The target was a DUF2993 domain-containing protein from Corynebacterium, possibly a single domain of it: MPPQLASTPLALPEIPGLDFEPPAPVEGMGLPSGTTYTVQSDSTALTGNVKLSYVTIDTAQGPRAAIRVDADRVVLDNLRVRFPSSFEGTPDQWQRSGPGVTTTLTGNFHIFVQSMKVTPQIAGIALPVPIELNAEMVGEELAQKLKQVGAGTPDALSENLVMLDGTMETYYISSDIFMGDFLTISE

The starting design was a 67-residue minibinder: QHKPYEFKDDNGETFEYPDPESRQMIVDFAVDLLKEYKDDEEIREKILEVFKRILPKEEFEEILKNI

Computed backbone of the complex, before any changes:
């Protein structure tokens, strides 16, 4: 079912303040399952052509609204990924790089999230509060939250964005190159 | 007329934002953030201290005018 409907977009409500051209579809993107996995880091640095957008993606469970983040390069410190268990009685699995251990995704980085909670840095200084946003927010609230996250990278400065203590409920990640140390599996 | 801003990092090194539109977006963000926390004076003071450190005096004063 999902592959034959993968190209059918969900019409999303117009979001005030996000007057933009839609980004080009990600080339070679597979069909995400529609179930999210959790991505966390102590620090996430996005570099080069950083763009945040609100899109619809096709998944094996139907269309989903998502926040899309694009960059040329991403470096994550202390990456932690939790995959929800799909089997009865089996706990969720965590993969962790470890404190101070970096993971680098280089070339055509794309991430599609259902939600994110991050503490942006502006001019190297962390905000004292996190910013939370969810693709299911509607209208002015979502537009204002996307502006707040993007203000750490104004359109003219979208070459660098640093976010601290990130948690992202994620549909899909891709990049040309993934470089990182062995992740320890845990519960 | 466009003027580059210069800022100092924690090491005292100078860096710039490239244009006035980018600075205005930071001011607008700060105003919106402070309005979100209008009932929490402790948080508002912390937010103001961050923007006082990173913005030139003119832009920081613009934040104060709009809150």
């Amino acid at each position: 079912m999902p592959p034959q409907l993968a190209s059918t977009p969900l019409a999303l409500p117009e979001i005030p303040g996000l007057d933009f051209e839609p980004p080009a579809p990600v080339e070679g993107m597979g069909l995400p399952s529609g179930t999210t996995y959790t991505v966390q880091s102590d620090s996430t640095a996005l570099t080069g052509n950083v763009k945040l957008s609100y899109v619809t993606i096709d998944t094996a469970q139907g269309p989903r609204a998502a926040i899309r983040v694009d960059a040329d390069r991403v470096v994550l410190d202390n990456l932690r990924v939790r995959f929800p268990s799909s089997f009865e009685g089996t706990p969720d699995q965590w993969q962790r790089s470890g404190p101070g251990v970096t993971t680098t995704l280089t070339g055509n980085f794309h991430i599609f999230v259902q939600s994110m909670k991050v503490t942006p840095q502006i001019a190297g200084i962390a905000l004292p509060v996190p910013i939370e946003l969810n693709a299911e927010m509607v209208g002015e609230e979502l537009a204002q939250k996307l502006k707040q996250v993007g203000a750490g990278t104004p359109d003219a400065l979208s070459e660098n964005l640093v976010m601290l203590d990130g948690t992202m409920e994620t549909y899909y990640i891709s990049s040309d190159i993934f470089m990182g140390d062995f992740l320890t599996i845990s519960e | 007329q466009h003027k580059p801003y210069e800022f100092k990092d924690d090491n005292g090194e100078t860096f710039e934002y490239p244009d006035p539109e980018s600075r205005q977006m930071i001011v607008d963000f700060a105003v919106d953030l402070l309005k979100e926390y209008k009932d929490d004076e402790e948080i508002r003071e912390k937010i103001l201290e961050v923007f006082k450190r990173i913005l030139p005096k003119e832009e920081f004063e613009e934040i104060l005018k709009n809150i």

The site had two parts. Target residues Ile122 to Ile131 formed a largely hydrophobic loop with a strand residue at each end. Alongside lay a polar helical patch of Gln144, Lys145, Lys147 and Gln148, followed by Thr153 and Pro154 in a loop and the helical Ala156 and Leu157. All structures and binding outcomes described here were computed rather than measured.

Trial 1 applied F15Q+I26A+Y37F+I54V to the starting design, which served as the first baseline (the best design so far) and had no reliably predicted position on the target. Computed binding went down. These mutations, spread over the binder's second strand and both helices, yielded no dependable contacts to explain the drop.

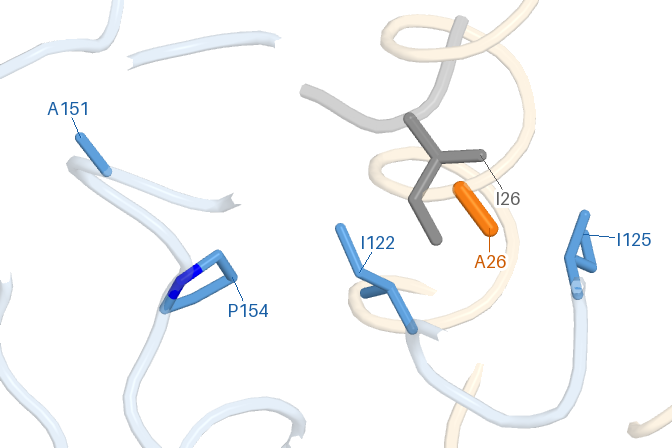
I26A is shown with target Ile122, Ile125, Ala151 and Pro154, with the old side chain gray, the new one orange and target residues blue. Dashes in these pictures mark polar contacts in a single prediction; the text counts only contacts that most of the models share.

Trial 2 made S22A+D32F+K46M, changing two positions in the binder's first helix and one in its second, none with established contacts. The variant ranked worse and was set aside. Its placement was also uncertain, leaving the cause open.

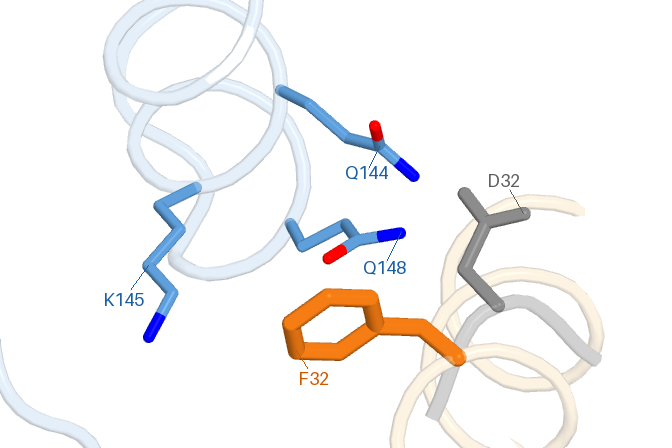
D32F is shown with target Gln144, Lys145 and Gln148.

Trial 3 put I43T+K46N+I54Y into the second helix of the same unplaced baseline. Computed binding fell, again without a trustworthy complex to interpret, and the starting design stayed.

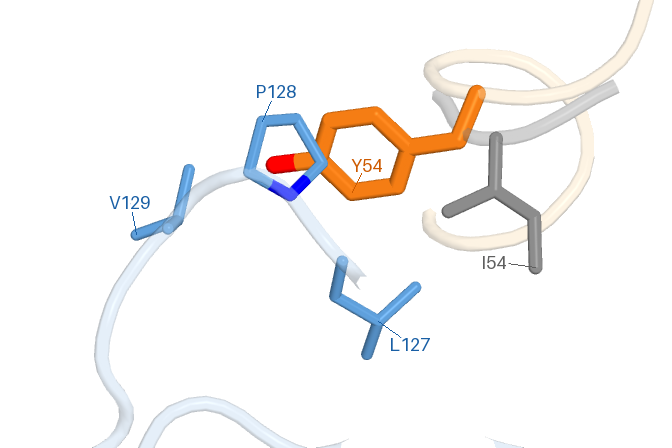
I54Y appears beside target Leu127, Pro128 and Val129, with the old binder laid onto the new pose.

Trial 4 introduced S22T+F29I+D32S along the first helix, where the old residues had no assignable partners. The design ranked far better and became the baseline. Binder Thr22 now rested on target Leu157, Ile29 met target Ile122 and Gln148, and Ser32 hydrogen-bonded to Gln148. Smaller side chains at 29 and 32 may have let the helix approach closely, though no mutation could be credited alone.

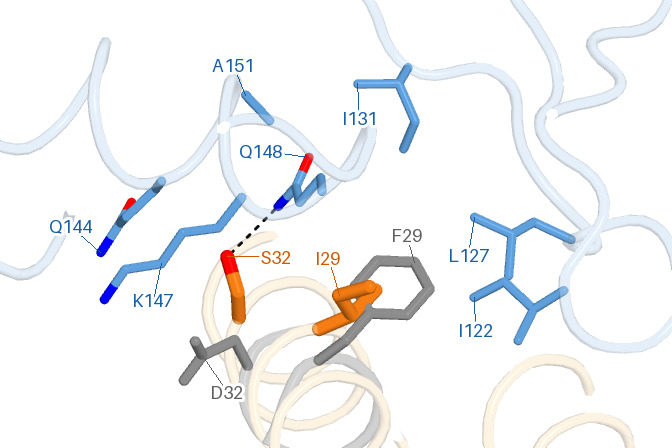
F29I+D32S is shown among target residues including Ile122, Gln144, Lys147 and Gln148.

Trial 5, L33V+I43V+K46S, shortened three binder side chains. Leu33 had touched target Leu127 and Gln148, while Ile43 and Lys46 had lain against target Val129 and Pro128, respectively. Computed binding dropped sharply, so the baseline stood. No reliable pose remained, perhaps because the shorter residues could not reach the target loop.

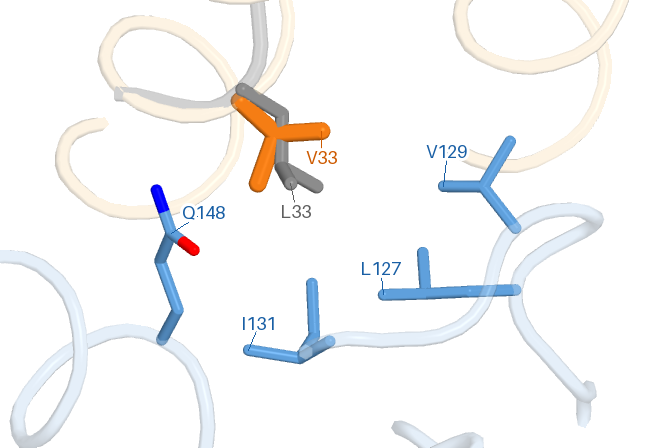
L33V is shown with target Leu127, Val129, Ile131 and Gln148.

Trial 6 tested Q1S+M25A+K35R. Of the old binder residues, only Met25 in the first helix had a steady partner, target Thr153. The variant ranked better and was carried forward. Ala25 just grazed target Pro154, and binder Glu21 gained contact with that proline. Removing the long methionine may have helped this end of the helix settle, although the other mutations could have contributed.

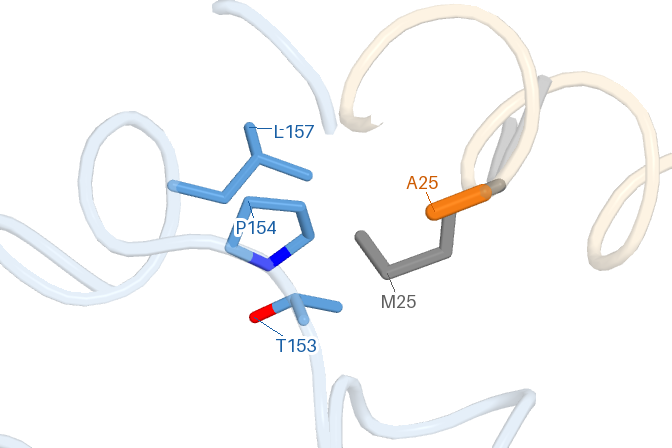
M25A is shown with target Thr153, Pro154 and Leu157.

Trial 7 combined F15I+S32Y+I54H. Binder Phe15 had touched target Ala123, Ser32 had hydrogen-bonded to target Gln144 and Gln148, and Ile54 had sat against target Ile122 and Ile125. This design ranked far worse and was discarded. It could no longer be placed with confidence. Tyrosine plausibly crowded the glutamines, while polar histidine may have been a poor partner for the isoleucines.

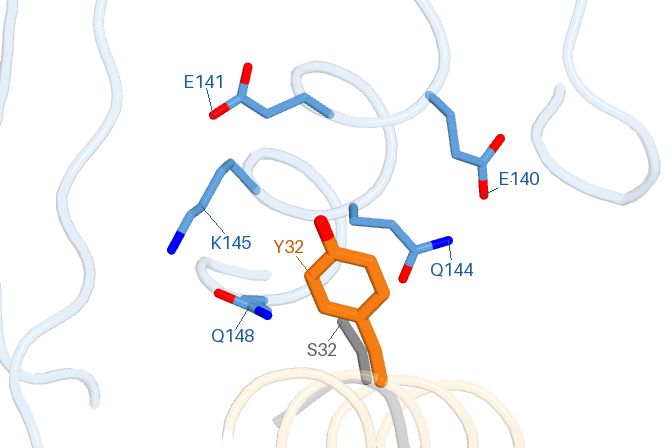
S32Y appears near target Gln144, Lys145 and Gln148, with the variant laid onto the earlier design's pose.

Trial 8 made S1Q+F15V+I47L+I54L. Binder Ser1 had lacked a steady contact, whereas Phe15 had met target Ala123, Ile47 target Pro128, and Ile54 target Ile122 and Ile125. Computed binding went up, giving a new baseline. Both leucines kept their predecessors' partners, Gln1 made a backbone hydrogen bond to target Glu159, and Val15 held no lasting contact. Binder Val50 shifted from target Pro128 to Ile125, and binder Leu33 lost target Leu127. The gain may have reflected a refitted second helix, the new hydrogen bond, or both.

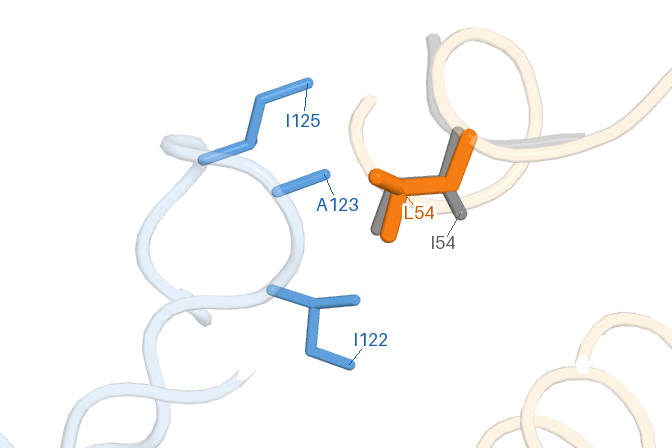
I54L is shown with target Ile122, Ala123 and Ile125.

Trial 9 tried H2D+E45K+V50A. Binder His2 had touched target Ala156 and Val50 target Ile125, while Glu45 had no regular partner. The ranking was essentially unchanged, and the baseline was retained. Neither Asp2 nor Lys45 engaged the target steadily, and Ala50 only brushed target Ile125 and Leu127. A new contact between binder Phe7 and target Ala123 may have offset the losses.

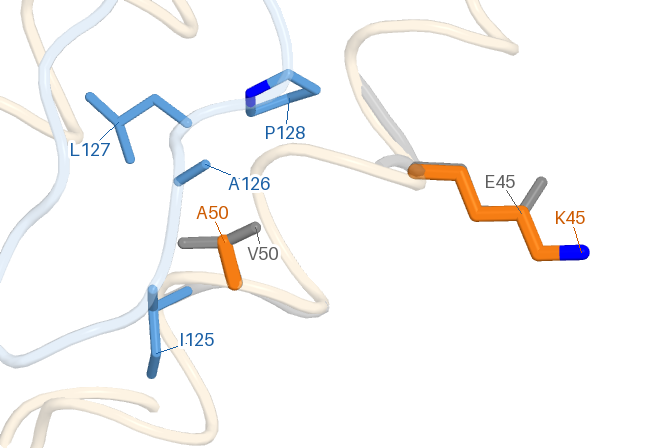
V50A+E45K is shown with target Ile125, Ala126, Leu127 and Pro128.

Trial 10 brought E21I+S32F+L54I. Binder Glu21 had leaned on target Pro154, Ser32 had bonded to target Gln144 and Gln148, and Leu54 had covered target Ile122 and Ile125. Computed binding went down steeply, and the mutations were dropped. The pose became uncertain. Since earlier baselines had docked with Ile54, the likelier causes were the change at 21 or the bulky Phe32, whose ring could not replace serine's hydrogen bonds.

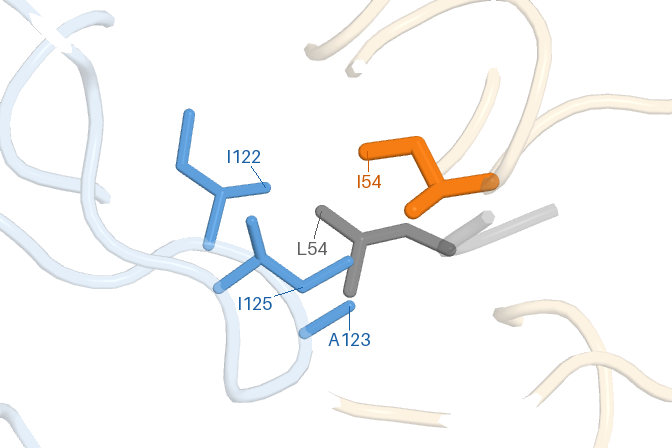
L54I is shown with target Ile122, Ala123 and Ile125.

Trial 11 tested A25M+L33K+L54F. In this baseline, binder Ala25 lay against target Thr153, Leu33 against target Gln148, and Leu54 against target Ile122 and Ile125. The variant ranked far below the baseline and had no dependable pose. Met25 had allowed docking before, so suspicion fell more on a charge at 33, near the hydrophobic loop, or an oversized ring at 54.

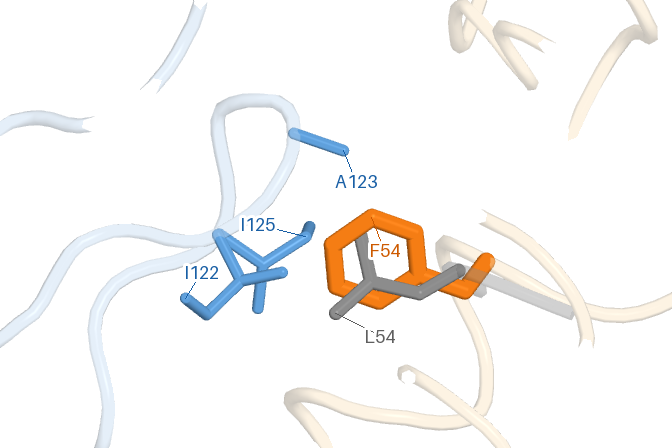
L54F is shown with target Ile122, Ala123 and Ile125.

Trial 12 made I29L+I43L+L54M at binder positions that had touched target Gln148, Val129, and the Ile122 and Ile125 pair, respectively. Computed binding declined, and the baseline held. All those contacts survived, and binder Leu43 and Val50 also reached target Pro128, while Ala25 lost target Thr153. The contacts did not clearly explain the decline.

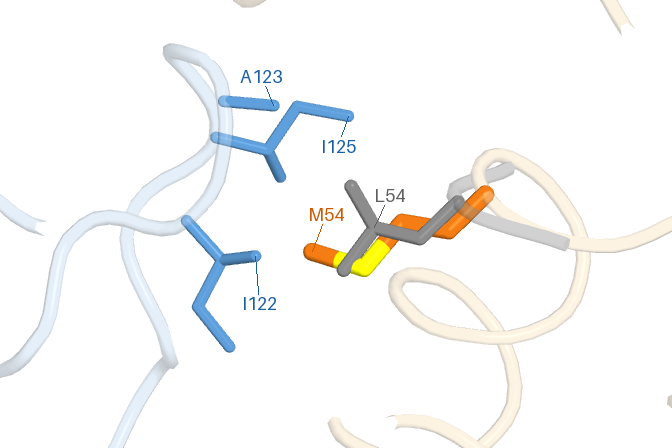
L54M is shown with target Ile122, Ala123 and Ile125.

Trial 13 introduced E21D+I26A+L47F. Binder Glu21 had contacted target Pro154, Ile26 target Ile122, and Leu47 target Pro128. The result ranked far worse and was not kept. No convincing complex emerged. Shortening residues 21 and 26 may have removed support from the first helix, while phenylalanine may have crowded the second against the loop.

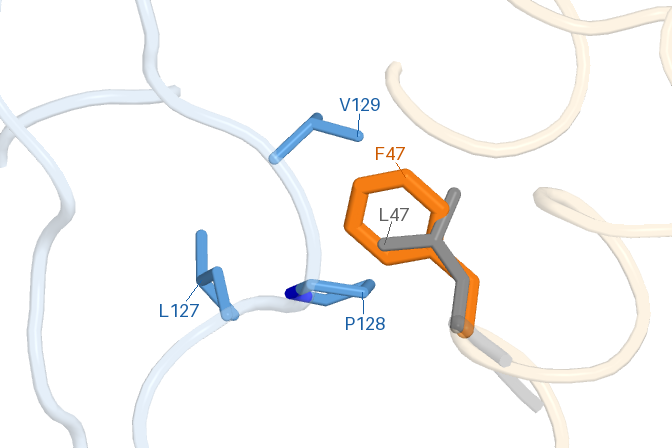
L47F is shown with target Leu127, Pro128 and Val129.

Trial 14 combined I29V+E36Q+L54R. Binder Ile29 had touched target Gln148, Glu36 had formed a salt bridge with target Lys145 and a hydrogen bond to Gln148, and Leu54 had met target Ile122 and Ile125. Computed binding fell a long way, leaving the baseline in place. Val29 moved to target Leu127, and Gln36 kept the hydrogen bond but not the salt bridge. Arg54 touched Ile125 and bonded to the backbone of target Gly124. Amid other rearrangements, binder positions 26 and 54 both lost Ile122. The new contacts probably could not compensate for losing that hydrophobic packing and the charge pair.

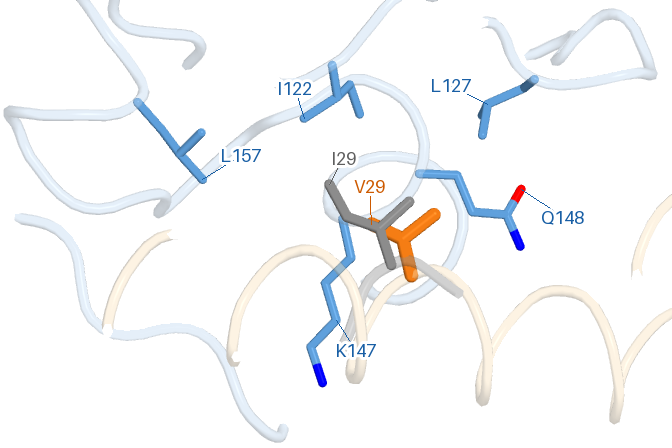
I29V is shown with target Ile122, Leu127, Lys147, Gln148 and Leu157.

Trial 15 applied T14I+Y17L+P20A to the binder's second strand and first helix, where none of the old residues had steadily touched the target. The design ranked better and became the baseline. Leu17 skimmed target Ala123, while Ile14 and Ala20 had no stable partners. On the binder's first strand, however, Phe7 gained target Ala123 and Ile125, and Asp9 gained target Gly124. Binder Ala25 and Ile29 lost target Thr153 and Gln148, respectively. The benefit may have been indirect, through repositioning of the strands.

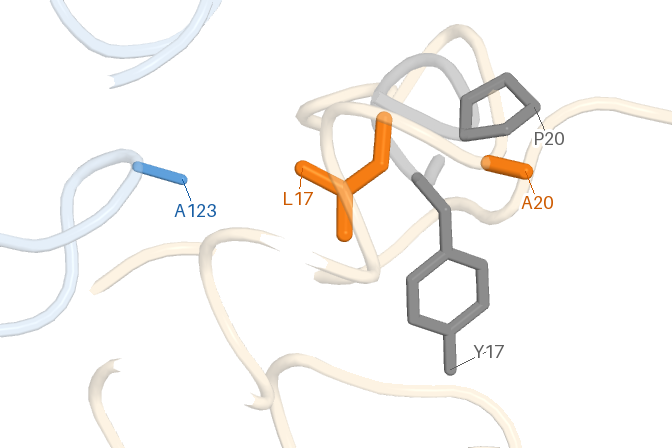
Y17L+P20A is shown with target Ala123.

That design was the best overall and ranked far better than the start. It accumulated the mutations of trials 4, 6, 8 and 15, with position 1 restored to glutamine: QHKPYEFKDDNGEIVELPDAETRQAIVDIAVSLLREYKDDEEIREKLLEVFKRLLPKEEFEEILKNI

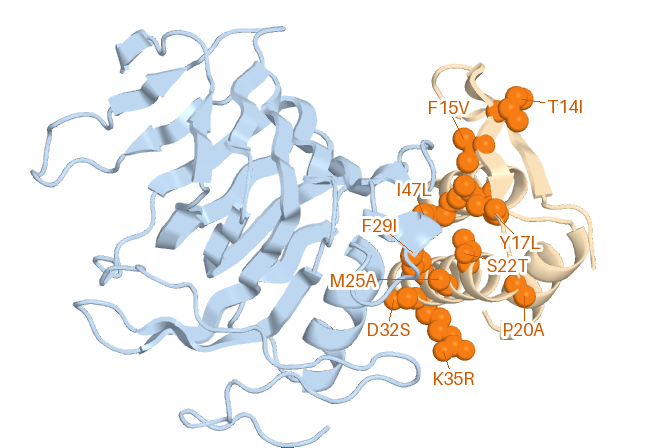
The whole final complex is shown with the target pale blue, the binder pale orange and side chains that differ from the start as orange spheres.

The predictions favored a binder that covered the target's hydrophobic loop with closely fitted nonpolar side chains. Binder Ile26, Ile29, Phe51 and Leu54 gathered around target Ile122, while binder Leu33, Tyr37, Ile43, Lys46 and Leu47 lined target Leu127 to Val129. Binder Phe7, Asp9 and Asp10 added packing and hydrogen bonds along target Ala123 to Ala126. Opposite the polar helix, the preferred binder residues were a small hydrogen-bonding serine at 32, for target Gln144 and Gln148, and an acidic glutamate at 36, for target Lys145. Binder Glu21 and the compact Thr22 and Ala25 suited the surface at target Pro154 and Leu157.

Because mutations always came in groups, the cautions remained inferences. Designs ranked worse when they carried an aromatic residue at binder position 32, an aromatic or charged one at 54, lysine at 33, phenylalanine at 47, a neutral residue at 36, or shorter side chains at 26, 33, 43 and 46. Even exchanges among similar hydrophobic residues lowered computed binding, suggesting that this site rewarded shape as well as hydrophobicity.